Interviewer: The target is ribosome hibernation promoting factor from Verrucomicrobiota: MNGQINITGINLELTEALKNYVNEKAAKLFEHNDRIIRANFDLEYIPTKAPEQSFVAKSTIEIAGPNIVLSVTSADLYKSIDELMDKLIRQIRRAHRLEKEKRNHPQDIDIGDDIPKTK

The starting antibody Fv, numbered sequentially along its heavy (H:) and light (L:) chains, is: VH: EVHLVESGGALVKPGGSLKLSCAASGFTFSRSAMSWVRQTPDKRLEWVATIHHDGNRAYYPDSVKGQFTISRDNAKNTLYLQMSSLKSEDTAMYYCSILANDDNDYWGQGTSVTVSS VL: DVLMTQTPLSLPVSLGDQASISCKSSQSLLALNGNTYLEWYLQKPGQSPKLLVYKVSNRASGVPDRFSGSGSGTDFTLKISRVEAEDLGTYYCFQGLYLPLAFGGGTKLEIK

Computed backbone of the complex, before any changes:
């Protein structure tokens, strides 16, 4: 499975260290759910803000089903990334479990064959 | 109350150097990003530098990058602007500022820099 | 770089008039956190600039309700419903999101 990871920065230099950090953390997301198509990360520094409001890490996870969109803001870019990844993993695992539960509890509704939902 | 007082403006010749200071009080200086903004004689406002609260990140427009250096001393509650290789285009009123990130902003009275032969 | 274009450059008015000032940015000022970092400042004669409006439409503390900001994306407007003598001066829009930070060119509000 080839997952794509895209990283953009606003007011930030995307150093190799930063790109490697994001890539390593994001690779774990693909391990927990094989339906992920692409993981987009947007990293932003807002220069005039108080410390707790200055670093934003946002993700858009393209997955079979609804996209997962989360953001974390904190006083430190790496802290924002770490908290974002923790929240993402929990949501990705929840999505995987719900998909398994739908398969394990077959619907007996007689119109279910003609009503498509997310797989 | 928040007070910002700039000093160090002077008349200098082209190619000269000057260091501006801004004395800050009435707030926790070490937790605030600080900026320098200049106003040229034609009344345009130009952002010239911002420094992160801990002093470890500084940002400049290309027009002054390599020419100006913003710095801070959090123990003395003082913001600085070191200017070098001054040109006539650098003639302006220089303001020390906390640019708004909420419903309040703060500006000093300004200090005047004139670069003339 | 984000270009901030203000119009008009000069706005002569009579006291009690409505006034409208336009600011356009070359790209959207919507941040990842959902805020739009467009501000309006007033510089009265002989004074430092002072915030009037932040995040497009929020009046700063102590600013009268005759001032209203509006807009979205790249197009922004400051309106003054009834101009008073204390409103005279130069108005600047400002974007606080993208480095380099940038002011508009200014609009001088003056008595005709």
């Amino acid at each position: 499975m080839n997952g794509q990871i895209n990283i953009t920065g606003i007011n930030l230099e995307l150093t190799e260290a930063l790109k490697n950090y994001v890539n390593e953390k994001a690779a774990k997301l693909f391990e927990h759910n094989d339906r992920i198509i692409r993981a987009n990360f947007d990293l932003e520094y807002i220069p005039t803000k108080a410390p707790e409001q200055s670093f934003v890490a946002k993700s858009t996870i393209e997955i079979a089903g609804p996209n997962i969109v989360l953001s974390v803001t904190s006083a430190d870019l790496y802290k924002s990334i770490d908290e974002l990844m923790d929240k993402l993993i929990r949501q990705i695992r929840r999505a995987h479990r719900l998909e398994k539960e739908k398969r394990n509890h077959p619907q007996d509704i007689d119109i279910g064959d003609d009503i498509p939902k997310t797989k | 109350e928040v007070h910002l007082v700039e000093s160090g403006g002077a008349l200098v010749k082209p190619g000269g150097s000057l260091k501006l200071s801004c004395a800050a009080s009435g707030f926790t200086f070490s937790r605030s990003a600080m900026s320098w903004v200049r106003q040229t004689p034609d009344k345009r406002l130009e952002w010239v530098a911002t420094i992160h609260h801990d002093g470890n990140r500084a940002y400049y427009p290309d027009s002054v990058k390599g020419q100006f250096t913003i710095s801070r001393d959090n123990a003395k509650n003082t913001l600085y602007l070191q200017m070098s290789s001054l040109k006539s285009e650098d003639t302006a009123m220089y303001y020390c500022s906390i640019l708004a990130n909420d419903d309040n902003d703060y500006w000093g009275q300004g200090t005047s820099v004139t670069v003339s032969s | 770089d984000v270009l901030m274009t203000q119009t008009p450059l000069s706005l002569p008015v009579s006291l009690g008039d409505q006034a409208s000032i336009s600011c356009k940015s070359s790209q959207s000022l919507l941040a990842l956190n959902g805020n739009t970092y467009l501000e309006w400042y007033l510089q009265k004669p002989g004074q430092s600039p002072k915030l009037l409006v932040y995040k497009v439409s929020n009046r700063a503390s102590g600013v009268p309700d005759r001032f209203s900001g509006s807009g979205s994306g790249t197009d922004f407007t400051l309106k003054i419903s009834r101009v008073e003598a204390e409103d005279l001066g130069t108005y600047y829009c400002f974007q606080g999101l993208y480095l380099p930070l940038a002011f508009g060119g200014g609009t001088k509000l003056e008595i005709k």

All structures and binding effects here are computed, not measured.

Interviewer: H:A33 rests against target T48, and the backbone of L:L97 hydrogen-bonds to target N11. Does H:A33S/L:L97V improve predicted binding?

Designer: Yes, it goes up, and this mutant becomes the template. The valine keeps the backbone bond, while the serine only grazes target Y45, T48 and K49. These contacts don't explain the gain, and neither substitution can be credited alone.

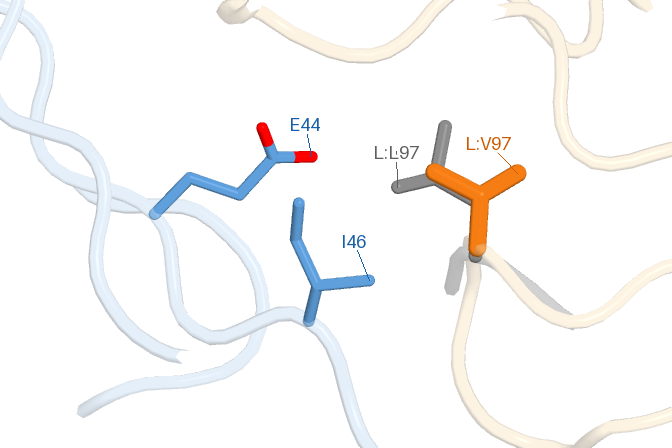
L:L97V near target E44 and I46, with the old side chain gray, the new one orange and target residues blue. The close-ups each come from a single predicted structure, whose polar contacts are dashed; only those that persist from model to model count as bonds in the text.

Interviewer: H:R31 now brushes target P51, and H:H52 lies against target Y45 and hydrogen-bonds to it. With H:R31N/H:H52Q, would binding get stronger?

Designer: No, it is predicted to weaken. The asparagine still brushes P51, and the glutamine meets Y45 without the hydrogen bond. That loss may matter, though contacts also shift around target T48, K49 and V56.

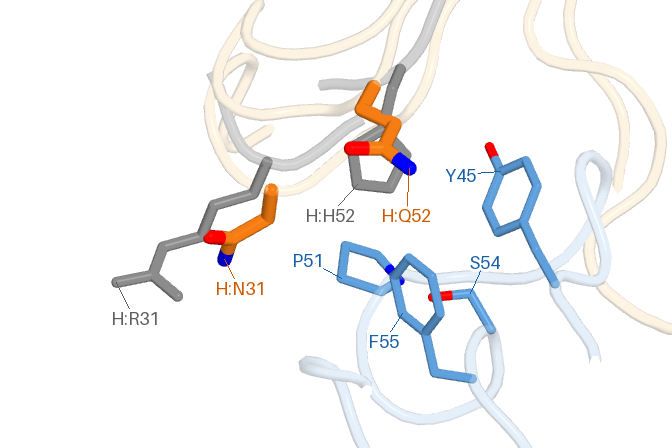
H:H52Q and H:R31N with target Y45, P51, S54 and F55.

Interviewer: L:L32 nestles among target I10, D42, E44, V56 and K58, its backbone bonded to E44. Is binding worse or better with H:R31Y/L:L32F?

Designer: Worse, by the prediction. The tyrosine skims P51 as the arginine did. The phenylalanine keeps the backbone bond but trades V56 for target L43. A ring may fit these strands poorly, or the arginine may be missed.

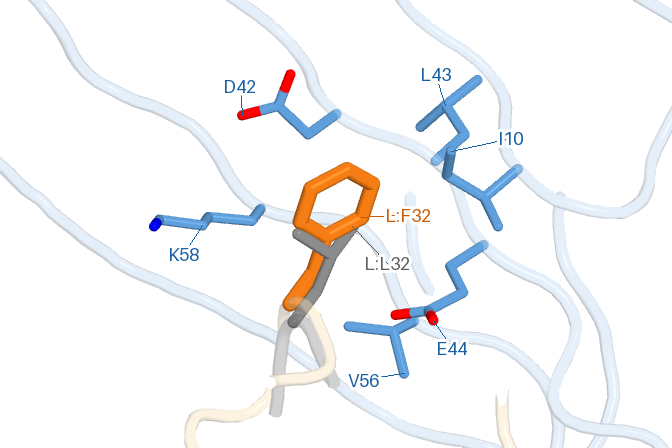
L:L32F among target I10, D42, L43, E44, V56 and K58.

Interviewer: H:S33 makes only glancing contacts. L:L99 lies against target N11 and P47, with a backbone bond to N11. Would H:S33D/L:L99A bind more weakly than the template, or more strongly?

Designer: Far more weakly, in the model. Alanine keeps the backbone bond but loses both side-chain contacts. The aspartate hydrogen-bonds to Y45, while H:H52 stops doing so. Lost packing and a crowded-in charge are both plausible costs.

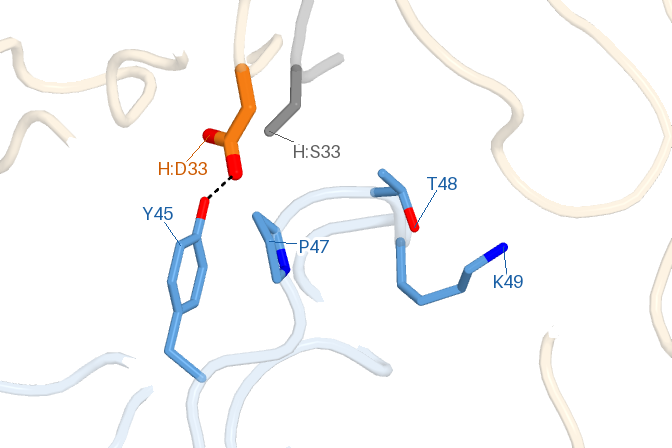
H:S33D beside target Y45, P47, T48 and K49.

Interviewer: L:A31 hardly reaches target E44 and I46. Would L:A31S bind less well than the template?

Designer: No, it is predicted to bind better, and it becomes the template. The serine hydrogen-bonds to E44. A hydroxyl is a good partner for a carboxylate and adds little bulk, which probably explains the gain.

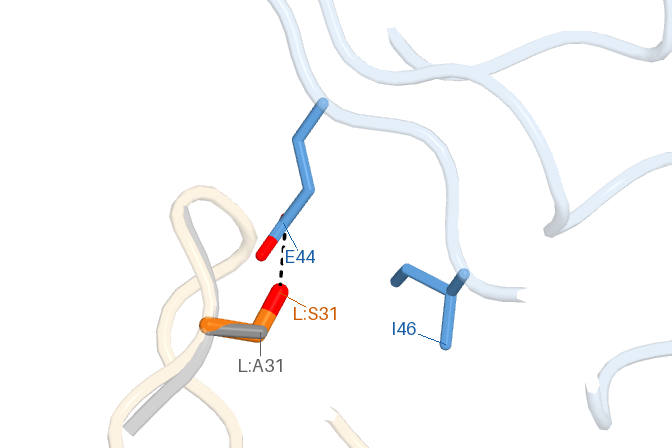
L:A31S beside target E44 and I46.

Interviewer: With L:S31 bonded to E44 and the L:V97 backbone to N11, does the double reversal L:S31A/L:V97L make the binder stickier?

Designer: No, it is predicted to be far less sticky. The N11 bond survives, but the serine's bond goes, as do the contacts of H:N101 with K49 and L:L32 with L43. This fits a useful role for the serine, although the leucine may contribute to the drop.

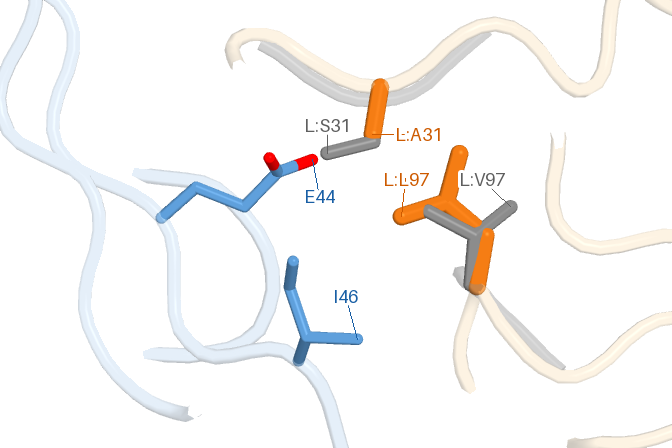
L:V97L and L:S31A near target E44 and I46.

Interviewer: Back on the template, L:L99 still touches N11 and P47. Does L:L99I raise predicted binding?

Designer: No, it stays about the same, so the template is unchanged. Isoleucine keeps both contacts and the backbone bond, apparently covering this surface as well as leucine does.

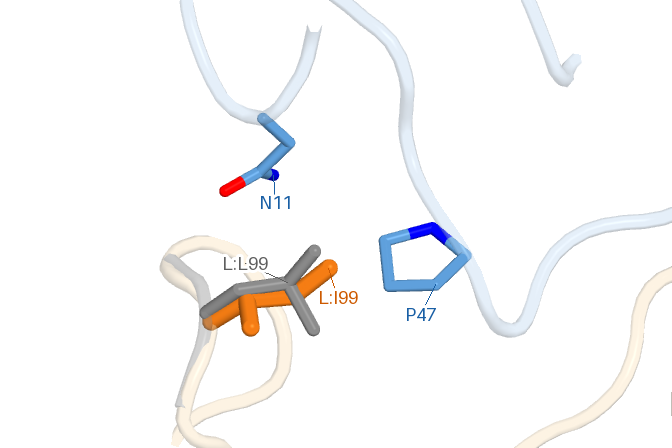
L:L99I against target N11 and P47.

Interviewer: L:Y37 leans on target I46 and K49. If the binder carried L:Y37F, would binding strengthen?

Designer: No, it is expected to weaken. Phenylalanine touches the same two residues, so the contacts offer no explanation. The missing hydroxyl may support the binder's own loops or suit the polar surroundings of K49.

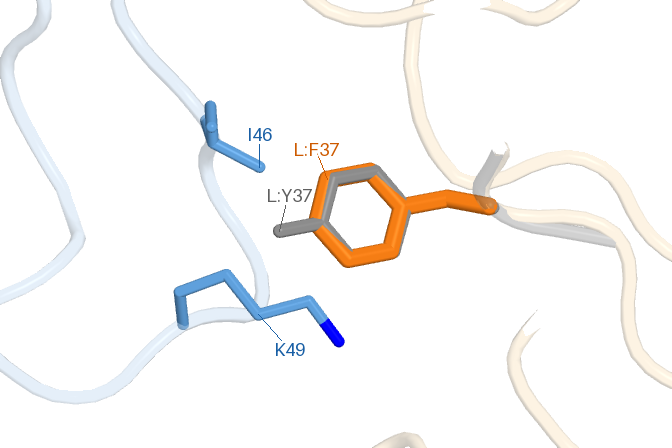
L:Y37F against target I46 and K49.

Interviewer: H:D102 sits at the fringe of target K49 and Q53, and L:L32 covers its strand patch, including L43 and V56. Does binding get worse or better with H:D102L/L:L32R?

Designer: The prediction is worse. The arginine forms a salt bridge with D42 but loses L43 and V56, and the new leucine only grazes Q53. An exposed salt bridge may not repay lost nonpolar contact, though removing the aspartate near K49 could also hurt.

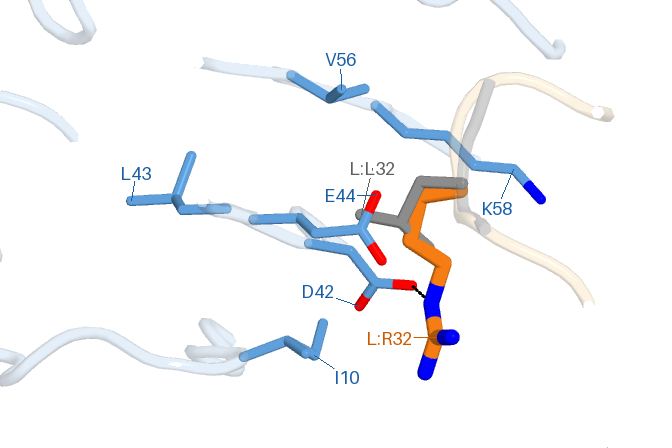
L:L32R among target I10, D42, L43, E44, V56 and K58.

Interviewer: Starting from that same leucine, would L:L32I be weaker or stronger than the template?

Designer: Roughly equal in the model, and it isn't kept. Isoleucine loses I10 but holds the rest of the patch and the backbone bond to E44. Elsewhere, L:G96 gains a backbone bond to T48 and H:S33 loses a bond to the P47 backbone. A medium aliphatic side chain seems sufficient here.

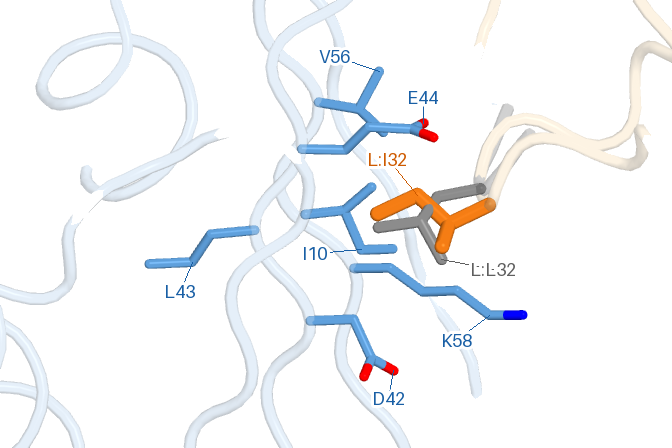
L:L32I among target I10, D42, L43, E44, V56 and K58.

Interviewer: L:V97 and L:L99 both bond to N11 through their backbones, and L:L99 also touches P47. Would L:V97L/L:L99I bind less well?

Designer: No, it is predicted to bind better, and this is the new template. The longer leucine reaches I46, and the isoleucine preserves its predecessor's contacts. H:S33 settles against T48, giving up its bond to the P47 backbone. Since L:L99I alone was neutral, the I46 contact may help, but leucine also appeared in the earlier double reversal, so its value may depend on its neighbors.

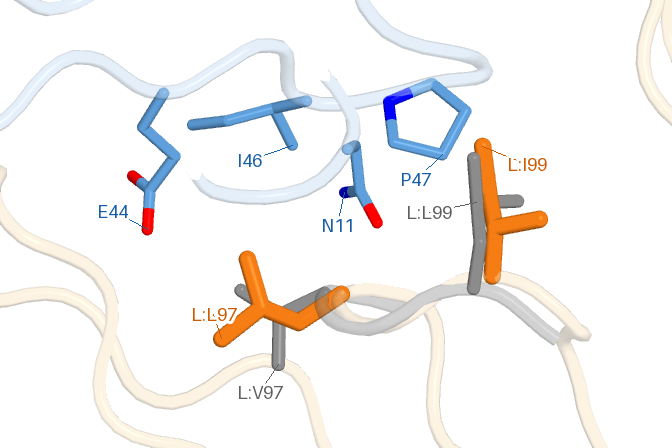
L:V97L and L:L99I with target N11, E44, I46 and P47.

Interviewer: L:G96 lies just within reach of I46 and P47, and L:L101 presses on P47. Does L:G96A/L:L101I make the binder stickier?

Designer: No, less sticky, as computed. The alanine meets T48, but the isoleucine only skims P47 and T48. H:A100 loses its backbone bond to K49, and H:N101 its bond to the backbone of target A50. The pair may nudge this target loop out of place.

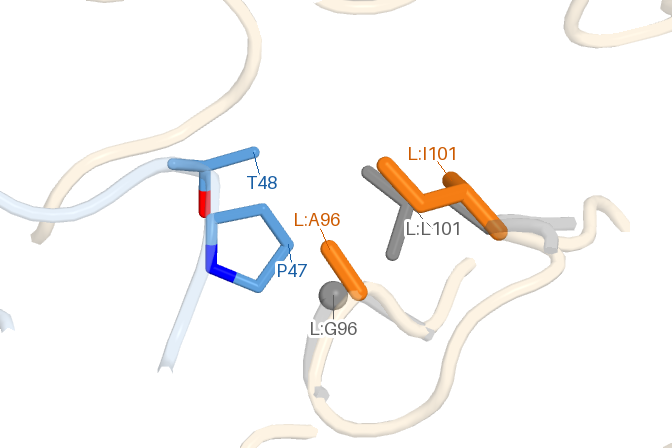
L:G96A and L:L101I beside target P47 and T48.

Interviewer: At that same glycine, does L:G96S improve predicted binding?

Designer: No, it stays about level, and the glycine remains. The serine hydrogen-bonds to K49, but the salt bridge from L:E39 to that lysine disappears. One interaction probably just replaces the other.

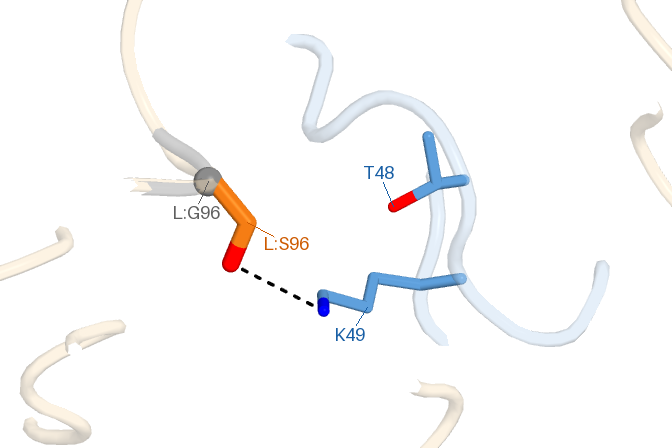
L:G96S beside target T48 and K49.

Interviewer: H:R57 lies against target F55, and H:D102 now hydrogen-bonds to Q53. Would H:R57V/H:D102Q strengthen binding?

Designer: No, it is predicted to weaken greatly. Valine makes no lasting target contact, glutamine barely reaches Q53, and H:S33 leaves T48. Arginine's long side chain can lie along an aromatic ring that valine is probably too short to reach, but either substitution could drive the drop.

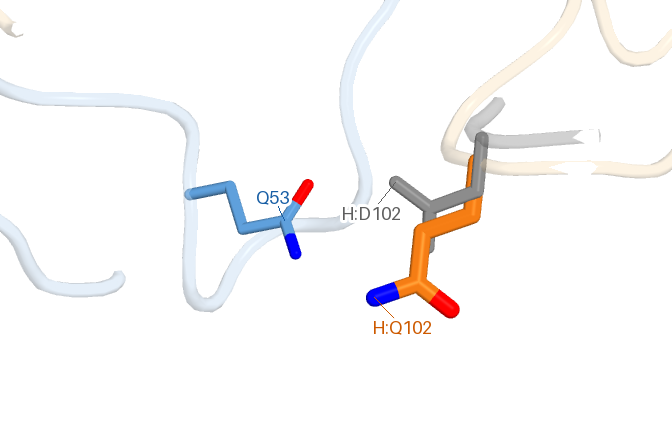
H:D102Q near target Q53.

Interviewer: L:S31 has its bond to E44, and L:N33 touches V56. Is L:S31N/L:N33K worse or better?

Designer: Far worse, in the prediction. Locally it looks fine: the asparagine bonds to E44 and lies against it, while the lysine keeps V56 and bonds to target S71. But K49 loses its links to L:E39 and H:A100, pairs with H:D102 instead, and ends up near the like-charged L:K55. That disturbance may outweigh the added contacts.

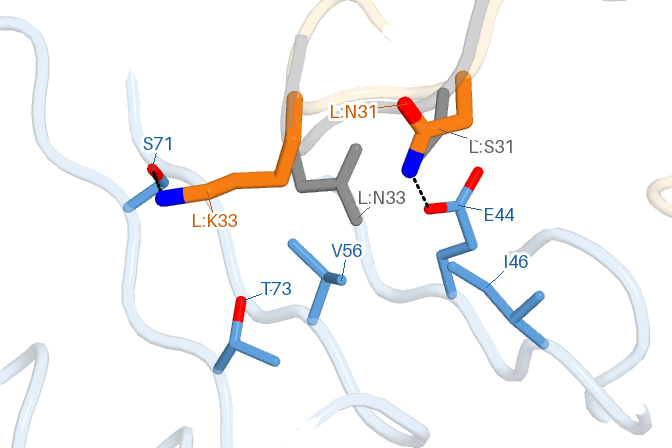
L:N33K and L:S31N with target E44, I46, V56, S71 and T73.

Interviewer: L:L97 touches I46 and bonds to N11 through its backbone. Would L:L97P bind more weakly or more strongly than the template?

Designer: More weakly, the model suggests. Proline keeps the N11 bond but loses I46. Also gone are the L:E39 salt bridge and the contacts of L:L101 with P47 and H:S33 with T48. Its rigid ring may reshape the third light-chain loop.

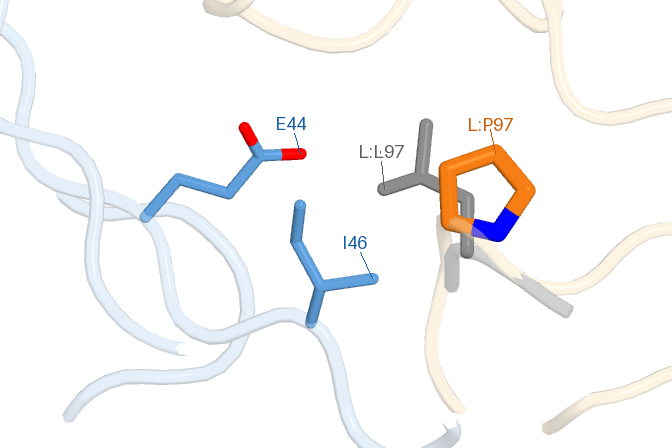
L:L97P near target E44 and I46.

Interviewer: Which design comes out best overall?

Designer: The template carrying H:A33S/L:A31S/L:L99I, with light-chain position 97 back at leucine. It is predicted to bind far better than the start, with a confidently modelled interface: VH: EVHLVESGGALVKPGGSLKLSCAASGFTFSRSSMSWVRQTPDKRLEWVATIHHDGNRAYYPDSVKGQFTISRDNAKNTLYLQMSSLKSEDTAMYYCSILANDDNDYWGQGTSVTVSS VL: DVLMTQTPLSLPVSLGDQASISCKSSQSLLSLNGNTYLEWYLQKPGQSPKLLVYKVSNRASGVPDRFSGSGSGTDFTLKISRVEAEDLGTYYCFQGLYIPLAFGGGTKLEIK

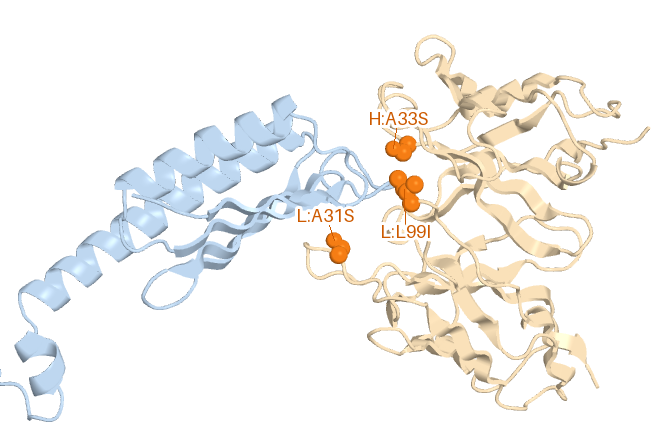
The final complex, with the target pale blue, the binder pale orange and side chains differing from the start as orange spheres.

Interviewer: What does this target want from a binder?

Designer: Along its strands, the predictions favor a small hydroxyl at L:31 to bond with E44, and leucine or isoleucine at L:32 to cover the patch around L43 and V56. At N11, they favor backbone bonds from L:97 and L:99, with leucine reaching I46 from the first and a sizeable aliphatic residue covering P47 from the second. L:Y98 meets I10, and L:L101 also rests on P47.

Around the target's loop, the favored arrangement holds K49 with L:E39, H:A100, H:N101 and L:Y37, whose hydroxyl is worth keeping. Serine at H:33 sits against T48, H:H52 bonds to Y45, H:R57 covers F55, H:D102 bonds to Q53, and H:R31 pairs with E52.

The predictions discourage phenylalanine at L:37 and proline at L:97. With less certainty, since these came in pairs, they discourage aromatic or charged residues at L:32, aspartate at H:33, and short side chains at L:99 or H:57. A new hydrogen bond or salt bridge is not favored when it costs existing packing or unsettles K49.